# Reshaping an antibody against a Pectinatus C40 family peptidase

The surface this antibody Fv covers spans strands, loops and helices of a C40 family peptidase from Pectinatus, mixing charged side chains with aromatic and aliphatic ones. Structures and outcomes alike are computed, not measured.

The target, possibly one domain of the protein: MQYDDLIGIPFKDGGRDKTGLDCWGLAKEIYYRKGIDLPEFNISAMATNRITDALTKNKPLWKKLNKPEEYALVVIKLVCGGWADHVGVCIDNNKFIHAYRRTGVVIDRLPKWQSHIAGFYVPGWLR

The starting design: VH: QVQLKESGPGLVAPSQSLSITCTVSGFSDTDYTDNWIRQPPGKGLEWLGMIHDEGYAAYNSALKSRLSITKDNSKSQVFLKMNSLQTDDTARYYCARVNDEDPPLYALAYWGQGTLVTVSA VL: DIQMTQTTSSLSASLGDRVTISCRASHDIGYDVNWYQQKPDGTLKLLIYYASELHSGVPSRFSGSGSGTDYSLTISNLEQEDVATYFCQQDYQVPETFGGGTKLEIK

The two are predicted to dock like this:
């Protein structure tokens, strides 16, 4: 599998290497493998509504999609009715990979999480 | 009705390996996260690890080098293997299934009755 | 690792009493605490999840409260069938960890 070496890395708030990743750290690693350097975010220090704002209101701007595609970010509300406070990366139109504090790095199914999904985003500066 | 049932060896000699099977019935599909927990006699509960519904396992770091959790969805079975047993591995071993209705939460909603494993010469 | 502490290992009460069992987390884990009942025969059941949500089929005399680091399970109107050991557990992050348990007896 494409990301076998990342599976099972434990969750670590602020983590950026194979001893621990947080959700943004995992996204940065996957995009780095594509040759794209994502900006630093401190997800744990943000208010939950700031992930969506960071993607759409700060440069570089991300483009919101209506549906998943490979490499799109999936933005998640861990608490139903709350604000977006978690992120993963789509690996196809049905599955995503994320560093989640309850599991570490795993692949999960988008339909299972549908009521928690706030949106899908791709780099707007790369089209 | 939903049932989980552990099947294990009962008695195992020190330095040998433990294999326990959890057989699950009463669910409409097999894509659930399942956990292994043990309880030494007269003591508390210790989480050993889990296997995610996509087949990826996570382990208690204190035991990781000795543990393997796998599953066979076609048989609705989850397997625990533990190597290099010692007498302090004597415990009741439970499998438990996460309630998948709210995926961010990992509460253990369904439990087997547990199987006693004694490690003794 | 997050440690869960139940300082009361054993508790005696009378039928009809209101009992509160406490649990403390070593880190702020929000609402990510579950409560389990273990009957004397070893049977385990989920009672409360997400600090205060009553699991399906659990009598309403059970309730949970707390957030951050301090959590409680309350049993109102204690019944004979409530003789059990009660465990708190965090599912905030792996490894999941349990409190040491509080054994409840009827006097």
């Amino acid at each position: 599998m494409q990301y076998d070496d990342l599976i099972g890395i434990p969750f670590k708030d602020g983590g950026r290497d194979k001893t621990g990743l947080d959700c943004w750290g995992l996204a940065k690693e996957i995009y780095y493998r594509k040759g794209i350097d994502l900006p630093e975010f401190n997800i744990s220090a943000m208010a939950t509504n700031r992930i969506t704002d960071a993607l759409t209101k700060n440069k570089p701007l991300w483009k919101k999609l209506n549906k998943p595609e490979e490499y799109a970010l999936v933005v998640i509300k861990l608490v139903c009715g709350g604000w977006a406070d978690h992120v993963g990366v789509c690996i196809d139109n049905n599955k995503f990979i994320h560093a989640y504090r309850r599991t570490g790095v795993v692949i999960d199914r988008l339909p299972k999480w549908q009521s928690h999904i706030a949106g899908f985003y791709v780099p707007g500066w790369l089209r | 009705q939903v049932q989980l049932k552990e099947s294990g060896p009962g008695l195992v000699a020190p330095s040998q390996s433990l294999s326990i099977t959890c057989t699950v019935s009463g669910f409409s599909d097999t894509d659930y996260t399942d956990n292994w927990i043990r309880q030494p006699p007269g003591k508390g509960l210790e989480w050993l690890g889990m296997i995610h519904d996509e087949g990826y396992a996570a382990y208690n770091s204190a035991l990781k080098s000795r543990l393997s959790i796998t599953k066979d969805n076609s048989k609705s079975q989850v397997f625990l293997k533990m190597n290099s047993l010692q007498t302090d591995d004597t415990a009741r071993y439970y499998c438990a299934r996460v309630n998948d209705e709210d995926p961010p939460l990992y509460a253990l909603a369904y439990w087997g009755q547990g199987t006693l494993v004694t490690v003794s010469a | 690792d997050i440690q869960m502490t139940q300082t009361t290992s054993s508790l005696s009460a009378s039928l009809g009493d209101r009992v509160t069992i406490s649990c403390r987390a070593s880190h702020d884990i929000g609402y990510d605490v579950n409560w389990y009942q273990q009957k004397p025969d070893g049977t385990l059941k989920l009672l409360i999840y997400y600090a205060s949500e009553l699991h399906s089929g659990v009598p309403s005399r059970f309730s949970g409260s707390g957030s951050g680091t301090d959590y409680s399970l309350t049993i109102s109107n204690l019944e004979q069938e409530d003789v059990a050991t009660y465990f708190c557990q965090q599912d905030y992050q792996v490894p999941e960890t349990f409190g040491g348990g509080t054994k409840l007896e009827i006097k």

Numbering is sequential along each chain, not by antibody convention. Each trial is compared with the parent, the best design so far.

## Trial 1: heavy-chain p.Asp31His, light-chain p.Asp32Ala

Which way does this pair shift predicted affinity?

Result: Downward. Light-chain Asp32 forms salt bridges with target Arg101 and Arg102, which alanine cannot make, while heavy-chain Asp31 only grazes target Arg109. The variant has no reliable modelled placement, so the cause is uncertain.

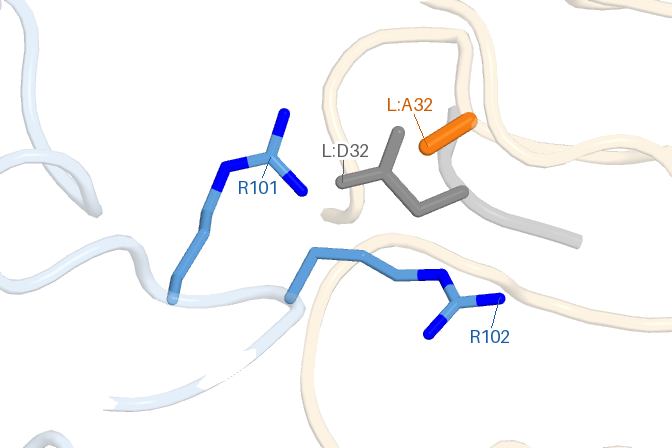
Light-chain p.Asp32Ala beside target Arg101 and Arg102, with the old side chain gray, the new orange and the target blue. Dashes in these pictures mark polar contacts in a single prediction; the discussion ignores those that don't recur across predictions.

## Trial 2: heavy-chain p.Tyr106Leu

Would leucine here compromise the binder's hold?

Result: Unlikely; the predicted hold stays about the same. Tyrosine rests against target Arg102 and Thr103, leucine against Arg102 alone. The ring seems dispensable, but the parent stays.

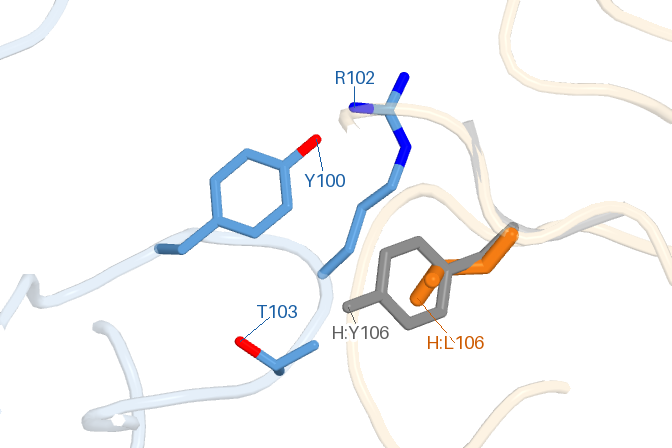
Heavy-chain p.Tyr106Leu with target Tyr100, Arg102 and Thr103.

## Trial 3: heavy-chain p.His52Asn and p.Tyr106Leu

What happens to affinity when asparagine accompanies that leucine?

Result: Predicted affinity rises. Histidine touches target Val106 and hydrogen-bonds to Asp108; asparagine instead bonds to the backbone of target Ile107. Leucine alone is neutral, so asparagine probably supplies the gain, its small amide suiting an exposed strand backbone. Both changes enter the parent.

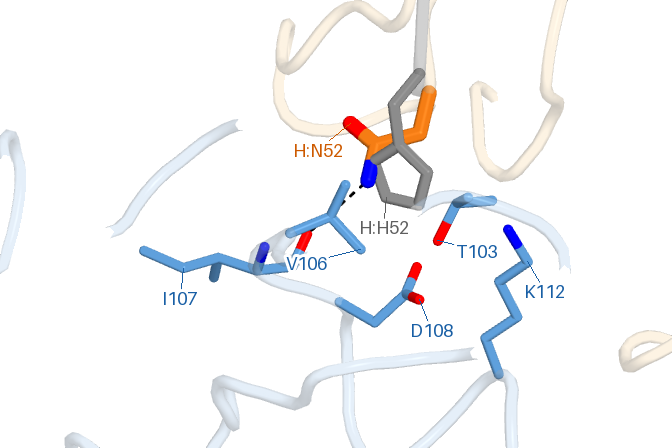
Heavy-chain p.His52Asn near target Val106, Ile107 and Asp108.

## Trial 4: heavy-chain p.Asp31Ile and p.Asp53Glu

We need a binder at least as good as the parent. Does this variant clear that bar?

Result: No, it is predicted to fall short. In the parent, both aspartates form salt bridges with target Arg109. Ile31 makes no lasting contact, and Glu53 keeps the bridge to target Lys112 but loses the one to Arg109. Leaving that arginine with fewer acidic partners may explain the drop.

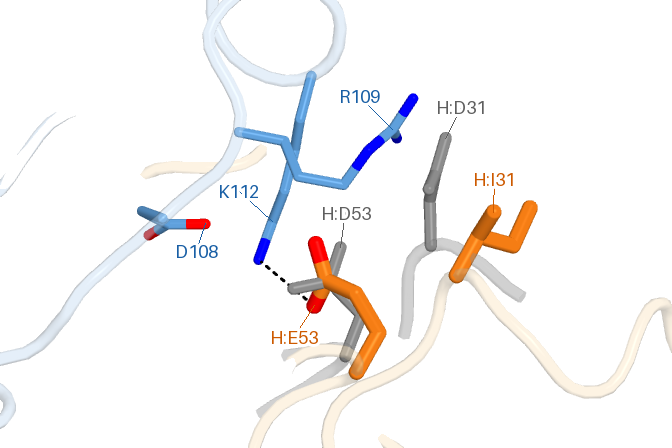
Heavy-chain p.Asp53Glu and p.Asp31Ile with target Asp108, Arg109 and Lys112.

## Trial 5: heavy-chain p.Tyr56Ser

In which direction does serine move affinity?

Result: Upward, by prediction. Tyrosine lies against target Ile7, Val106 and Ile107. Serine keeps the Val106 contact and hydrogen-bonds to the Ile107 backbone, while heavy-chain Glu54 settles against Ile107. A small polar group apparently suits this strand better than a ring. Ser56 is carried forward.

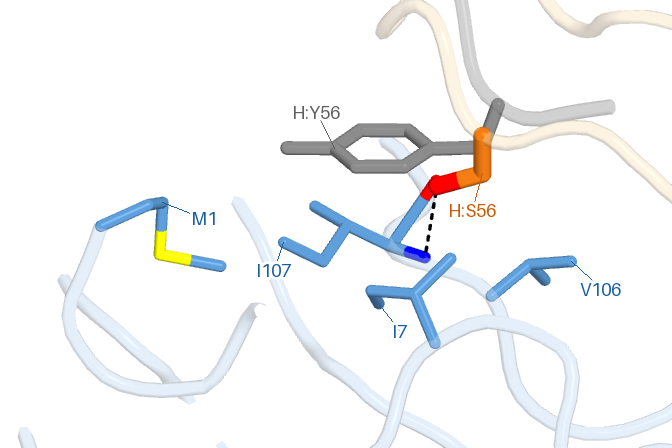
Heavy-chain p.Tyr56Ser near target Ile7, Val106 and Ile107.

## Trial 6: heavy-chain p.Pro103Ile and p.Pro104Asn

Would replacing both prolines weaken the hold?

Result: Yes, the predicted hold weakens. Ile103 preserves contact with target Lys112, Trp113 and His116. Asn104 hydrogen-bonds to target Leu78, Tyr100 and Arg102 but no longer rests on Trp113 and His116. Lost packing or a floppier loop could be responsible.

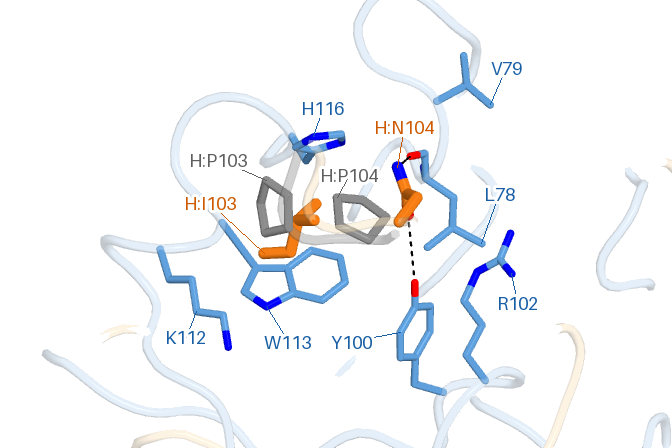
Heavy-chain p.Pro103Ile and p.Pro104Asn among target Leu78, Tyr100, Trp113 and His116.

## Trial 7: heavy-chain p.Asp31Glu

What does a longer acid do to affinity?

Result: Predicted affinity holds steady. The salt bridge to target Arg109 becomes a simple contact, suggesting that this particular bridge is not essential. Asp31 stays.

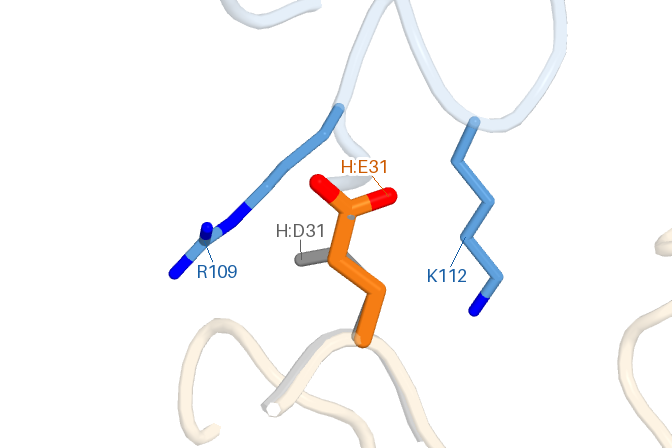
Heavy-chain p.Asp31Glu with target Arg109 and Lys112.

## Trial 8: heavy-chain p.Leu105Ser, light-chain p.Asp32Tyr

Does this variant at least equal the parent?

Result: No, it is predicted to fall far short. Tyr32 leans on target Arg102 where aspartate made a salt bridge. Leu105 and its replacement both hardly reach the target, yet neighboring heavy-chain Pro104 loses its contact with target His116 and its backbone bond to Tyr100. Leucine may support the loop's shape, though this pair cannot separate the causes.

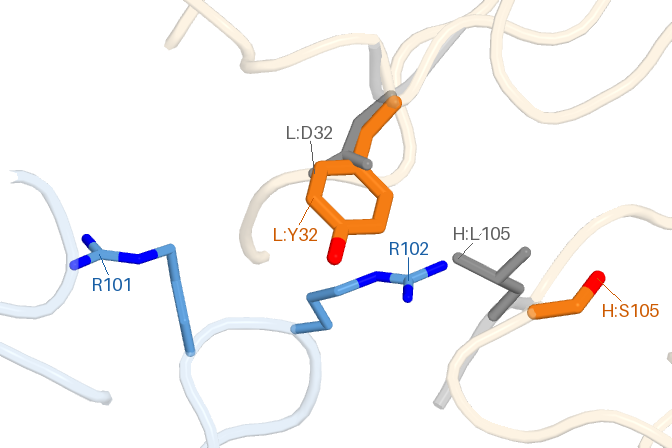
Light-chain p.Asp32Tyr and heavy-chain p.Leu105Ser with target Arg101 and Arg102.

## Trial 9: heavy-chain p.Pro104Asp, light-chain p.Tyr92Asp

Which way do these added acids push affinity?

Result: Downward; affinity likely drops. Asp104 gains a salt bridge to target Arg102 but loses contact with His116. Asp92 bridges to target Arg101, where tyrosine lay against it. The new bridges may not repay the lost packing and the cost of stripping water from charged groups.

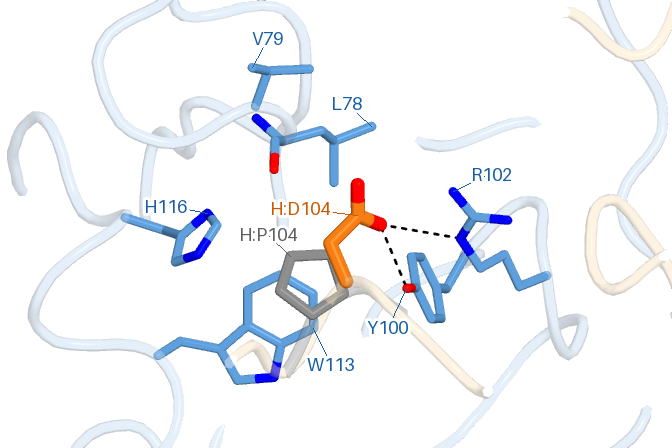
Heavy-chain p.Pro104Asp among target Leu78, Tyr100, Arg102, Trp113 and His116.

## Trial 10: heavy-chain p.Ser56Lys and p.Leu106Arg

Would these basic residues compromise the hold?

Result: Yes, the predicted loss is large. In the parent, Ser56 bonds to the target's Ile107 backbone and Leu106 touches target Arg102. The variant cannot be placed with confidence, so crowding and repulsion from a basic surface are only plausible explanations.

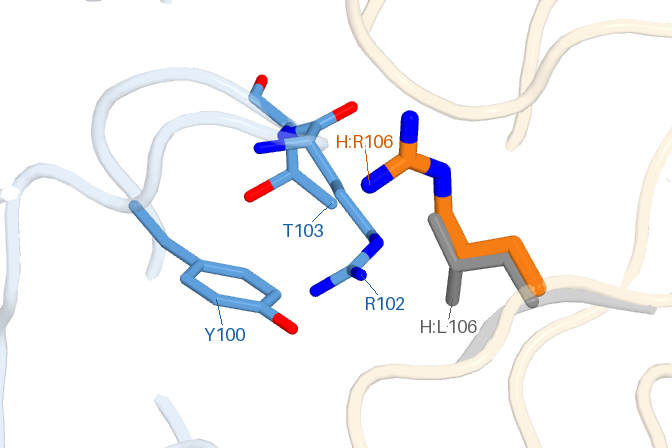
Heavy-chain p.Leu106Arg, overlaid on the parent's pose, with target Tyr100, Arg102 and Thr103.

## Trial 11: heavy-chain p.Ala58Arg and p.Leu106Tyr

What happens to affinity with these larger side chains?

Result: Predicted affinity falls sharply. Ala58 only brushes target Thr103, whereas arginine bonds to the backbones of target Gly8 and Thr103. Tyr106 regains its Thr103 contact, but heavy-chain Asp102 and Pro103 lose target His116. Tyrosine and leucine are comparable in trial 2, so suspicion falls on arginine, whose bulk may shift the binder.

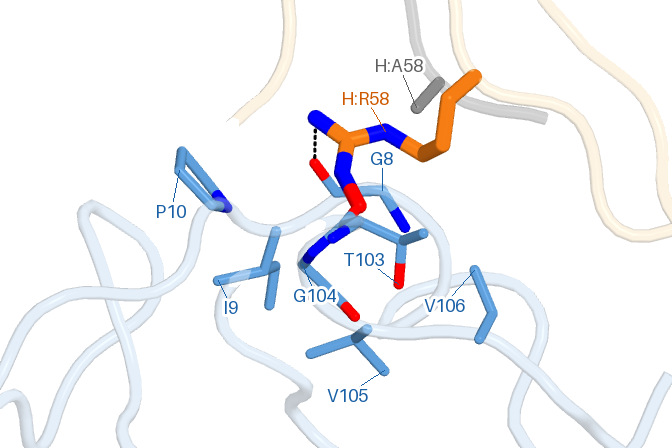
Heavy-chain p.Ala58Arg near target Gly8, Thr103 and Val106.

## Trial 12: heavy-chain p.Ala57Thr and p.Pro104Thr

Does this pair meet the parent's standard?

Result: Yes, and it is predicted to surpass it. Position 57 skims target Ile7 and Gly8 before and after. Thr104 keeps proline's contacts with target Trp113 and His116 and its backbone bonds to Tyr100 and Arg102, and adds contact with Leu78. Light-chain Asp91 gains a salt bridge, and Val94 a backbone bond, to target Arg102. Threonine's compact branch may fit well at 104, but neither change is tested alone. Both are carried forward.

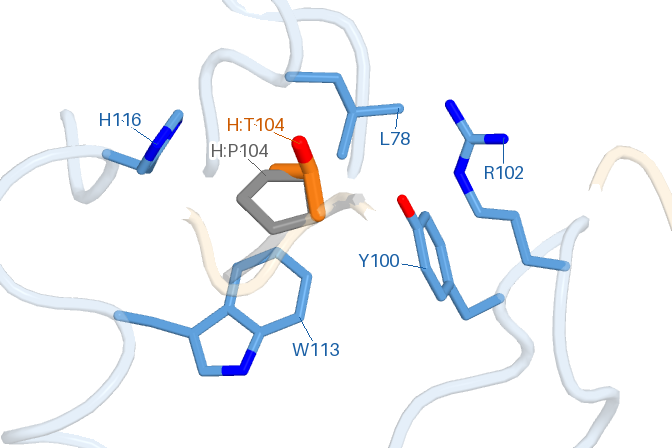
Heavy-chain p.Pro104Thr among target Leu78, Tyr100, Arg102, Trp113 and His116.

## Trial 13: heavy-chain p.Asp102Glu, light-chain p.Asp32Tyr

In which direction does this combination shift affinity?

Result: Neither; affinity is likely unchanged. Glu102 hydrogen-bonds to target His116, which aspartate scarcely reaches. Tyr32 trades salt bridges with target Arg101 and Arg102 for contact with Arg102. Tyrosine is tolerable here, pointing toward heavy-chain Ser105 as the trouble in trial 8. The parent stays.

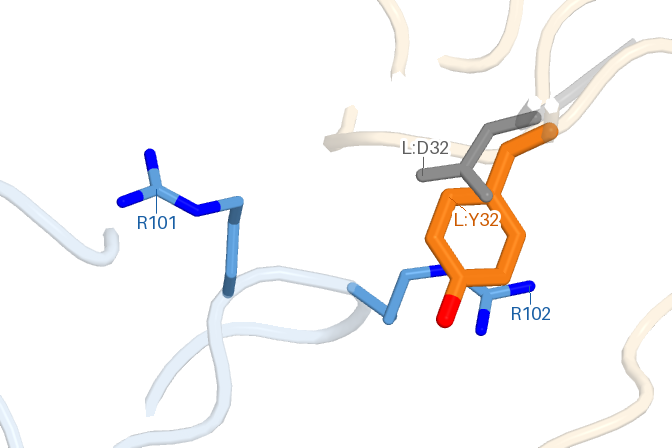
Light-chain p.Asp32Tyr beside target Arg101 and Arg102.

## Trial 14: heavy-chain p.Asp102Glu

Would glutamate alone loosen the hold?

Result: Unlikely; the hold probably stays the same. The longer side chain again bonds to target His116 without evident benefit, so it probably masks no large penalty from light-chain Tyr32 in trial 13. Asp102 stays.

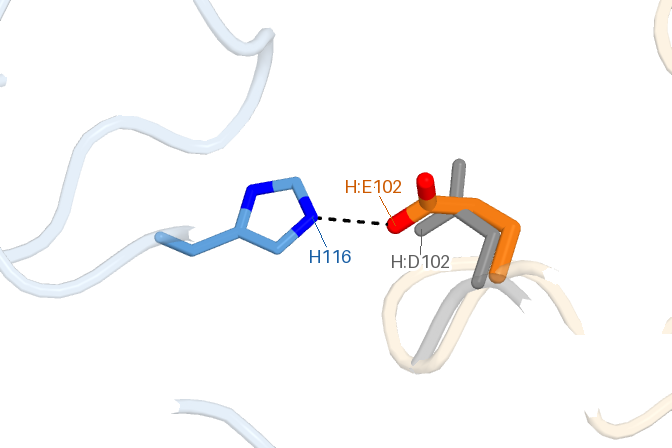
Heavy-chain p.Asp102Glu with target His116.

## Trial 15: heavy-chain p.Thr33Gln and p.Thr104Ser

What do these substitutions do to affinity?

Result: Predicted affinity holds steady. Position 33 swaps a glancing contact with target Lys112 for one with Thr103. Ser104 keeps target Trp113 and the backbone bonds to Tyr100 and Arg102, loses His116, and hydrogen-bonds to the Leu78 backbone. That bond may offset the lost packing. The parent stays.

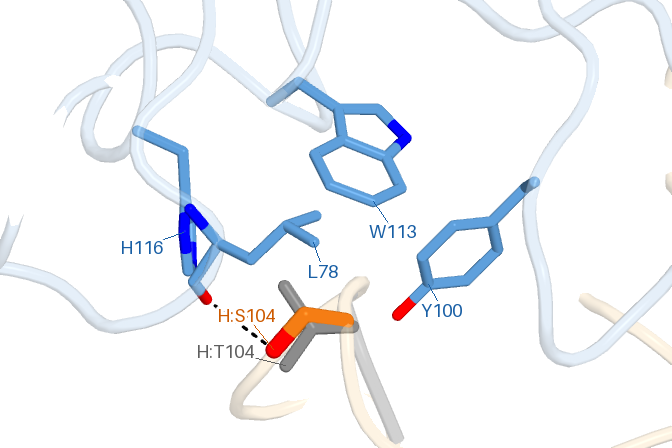
Heavy-chain p.Thr104Ser among target Leu78, Tyr100, Trp113 and His116.

## What this target wants

The best design comes from trial 12 and carries heavy-chain p.His52Asn, p.Tyr56Ser, p.Ala57Thr, p.Pro104Thr and p.Tyr106Leu. It is predicted to bind far better than the start, with a confidently modelled interface.

Its sequence: VH: QVQLKESGPGLVAPSQSLSITCTVSGFSDTDYTDNWIRQPPGKGLEWLGMINDEGSTAYNSALKSRLSITKDNSKSQVFLKMNSLQTDDTARYYCARVNDEDPTLLALAYWGQGTLVTVSA VL: DIQMTQTTSSLSASLGDRVTISCRASHDIGYDVNWYQQKPDGTLKLLIYYASELHSGVPSRFSGSGSGTDYSLTISNLEQEDVATYFCQQDYQVPETFGGGTKLEIK

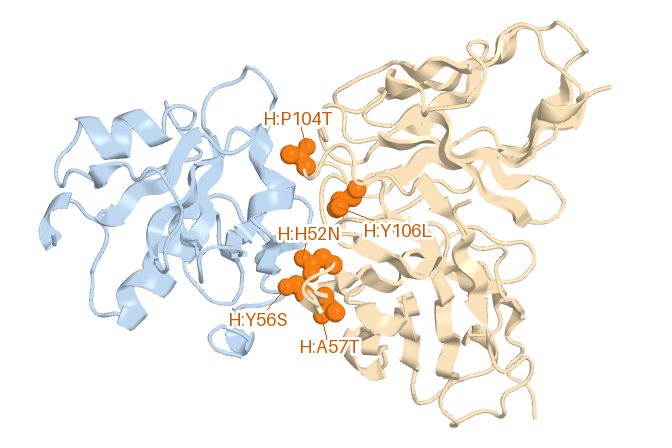
The final complex, target pale blue and binder pale orange, with side chains that differ from the start as orange spheres.

The predictions favor small polar residues at heavy-chain 52 and 56, bonding to the target's Ile107 backbone. They favor a compact, uncharged residue at heavy-chain 104, beside Pro103, against the target's Trp113 region. Heavy-chain 106 accepts leucine or tyrosine.

The favored design meets target Lys95, Arg109 and Lys112 with the acids at heavy-chain 31, 53 and 54. Light-chain Asp32, Asp91, Tyr92 and Val94 engage target Arg101 and Arg102, although tyrosine can serve at 32.

On the evidence of paired changes, the predictions disfavor basic residues at heavy-chain 56, 58 and 106, serine in place of heavy-chain Leu105, and extra acids at heavy-chain 104 and light-chain 92. A new salt bridge or hydrogen bond does not by itself guarantee a predicted gain.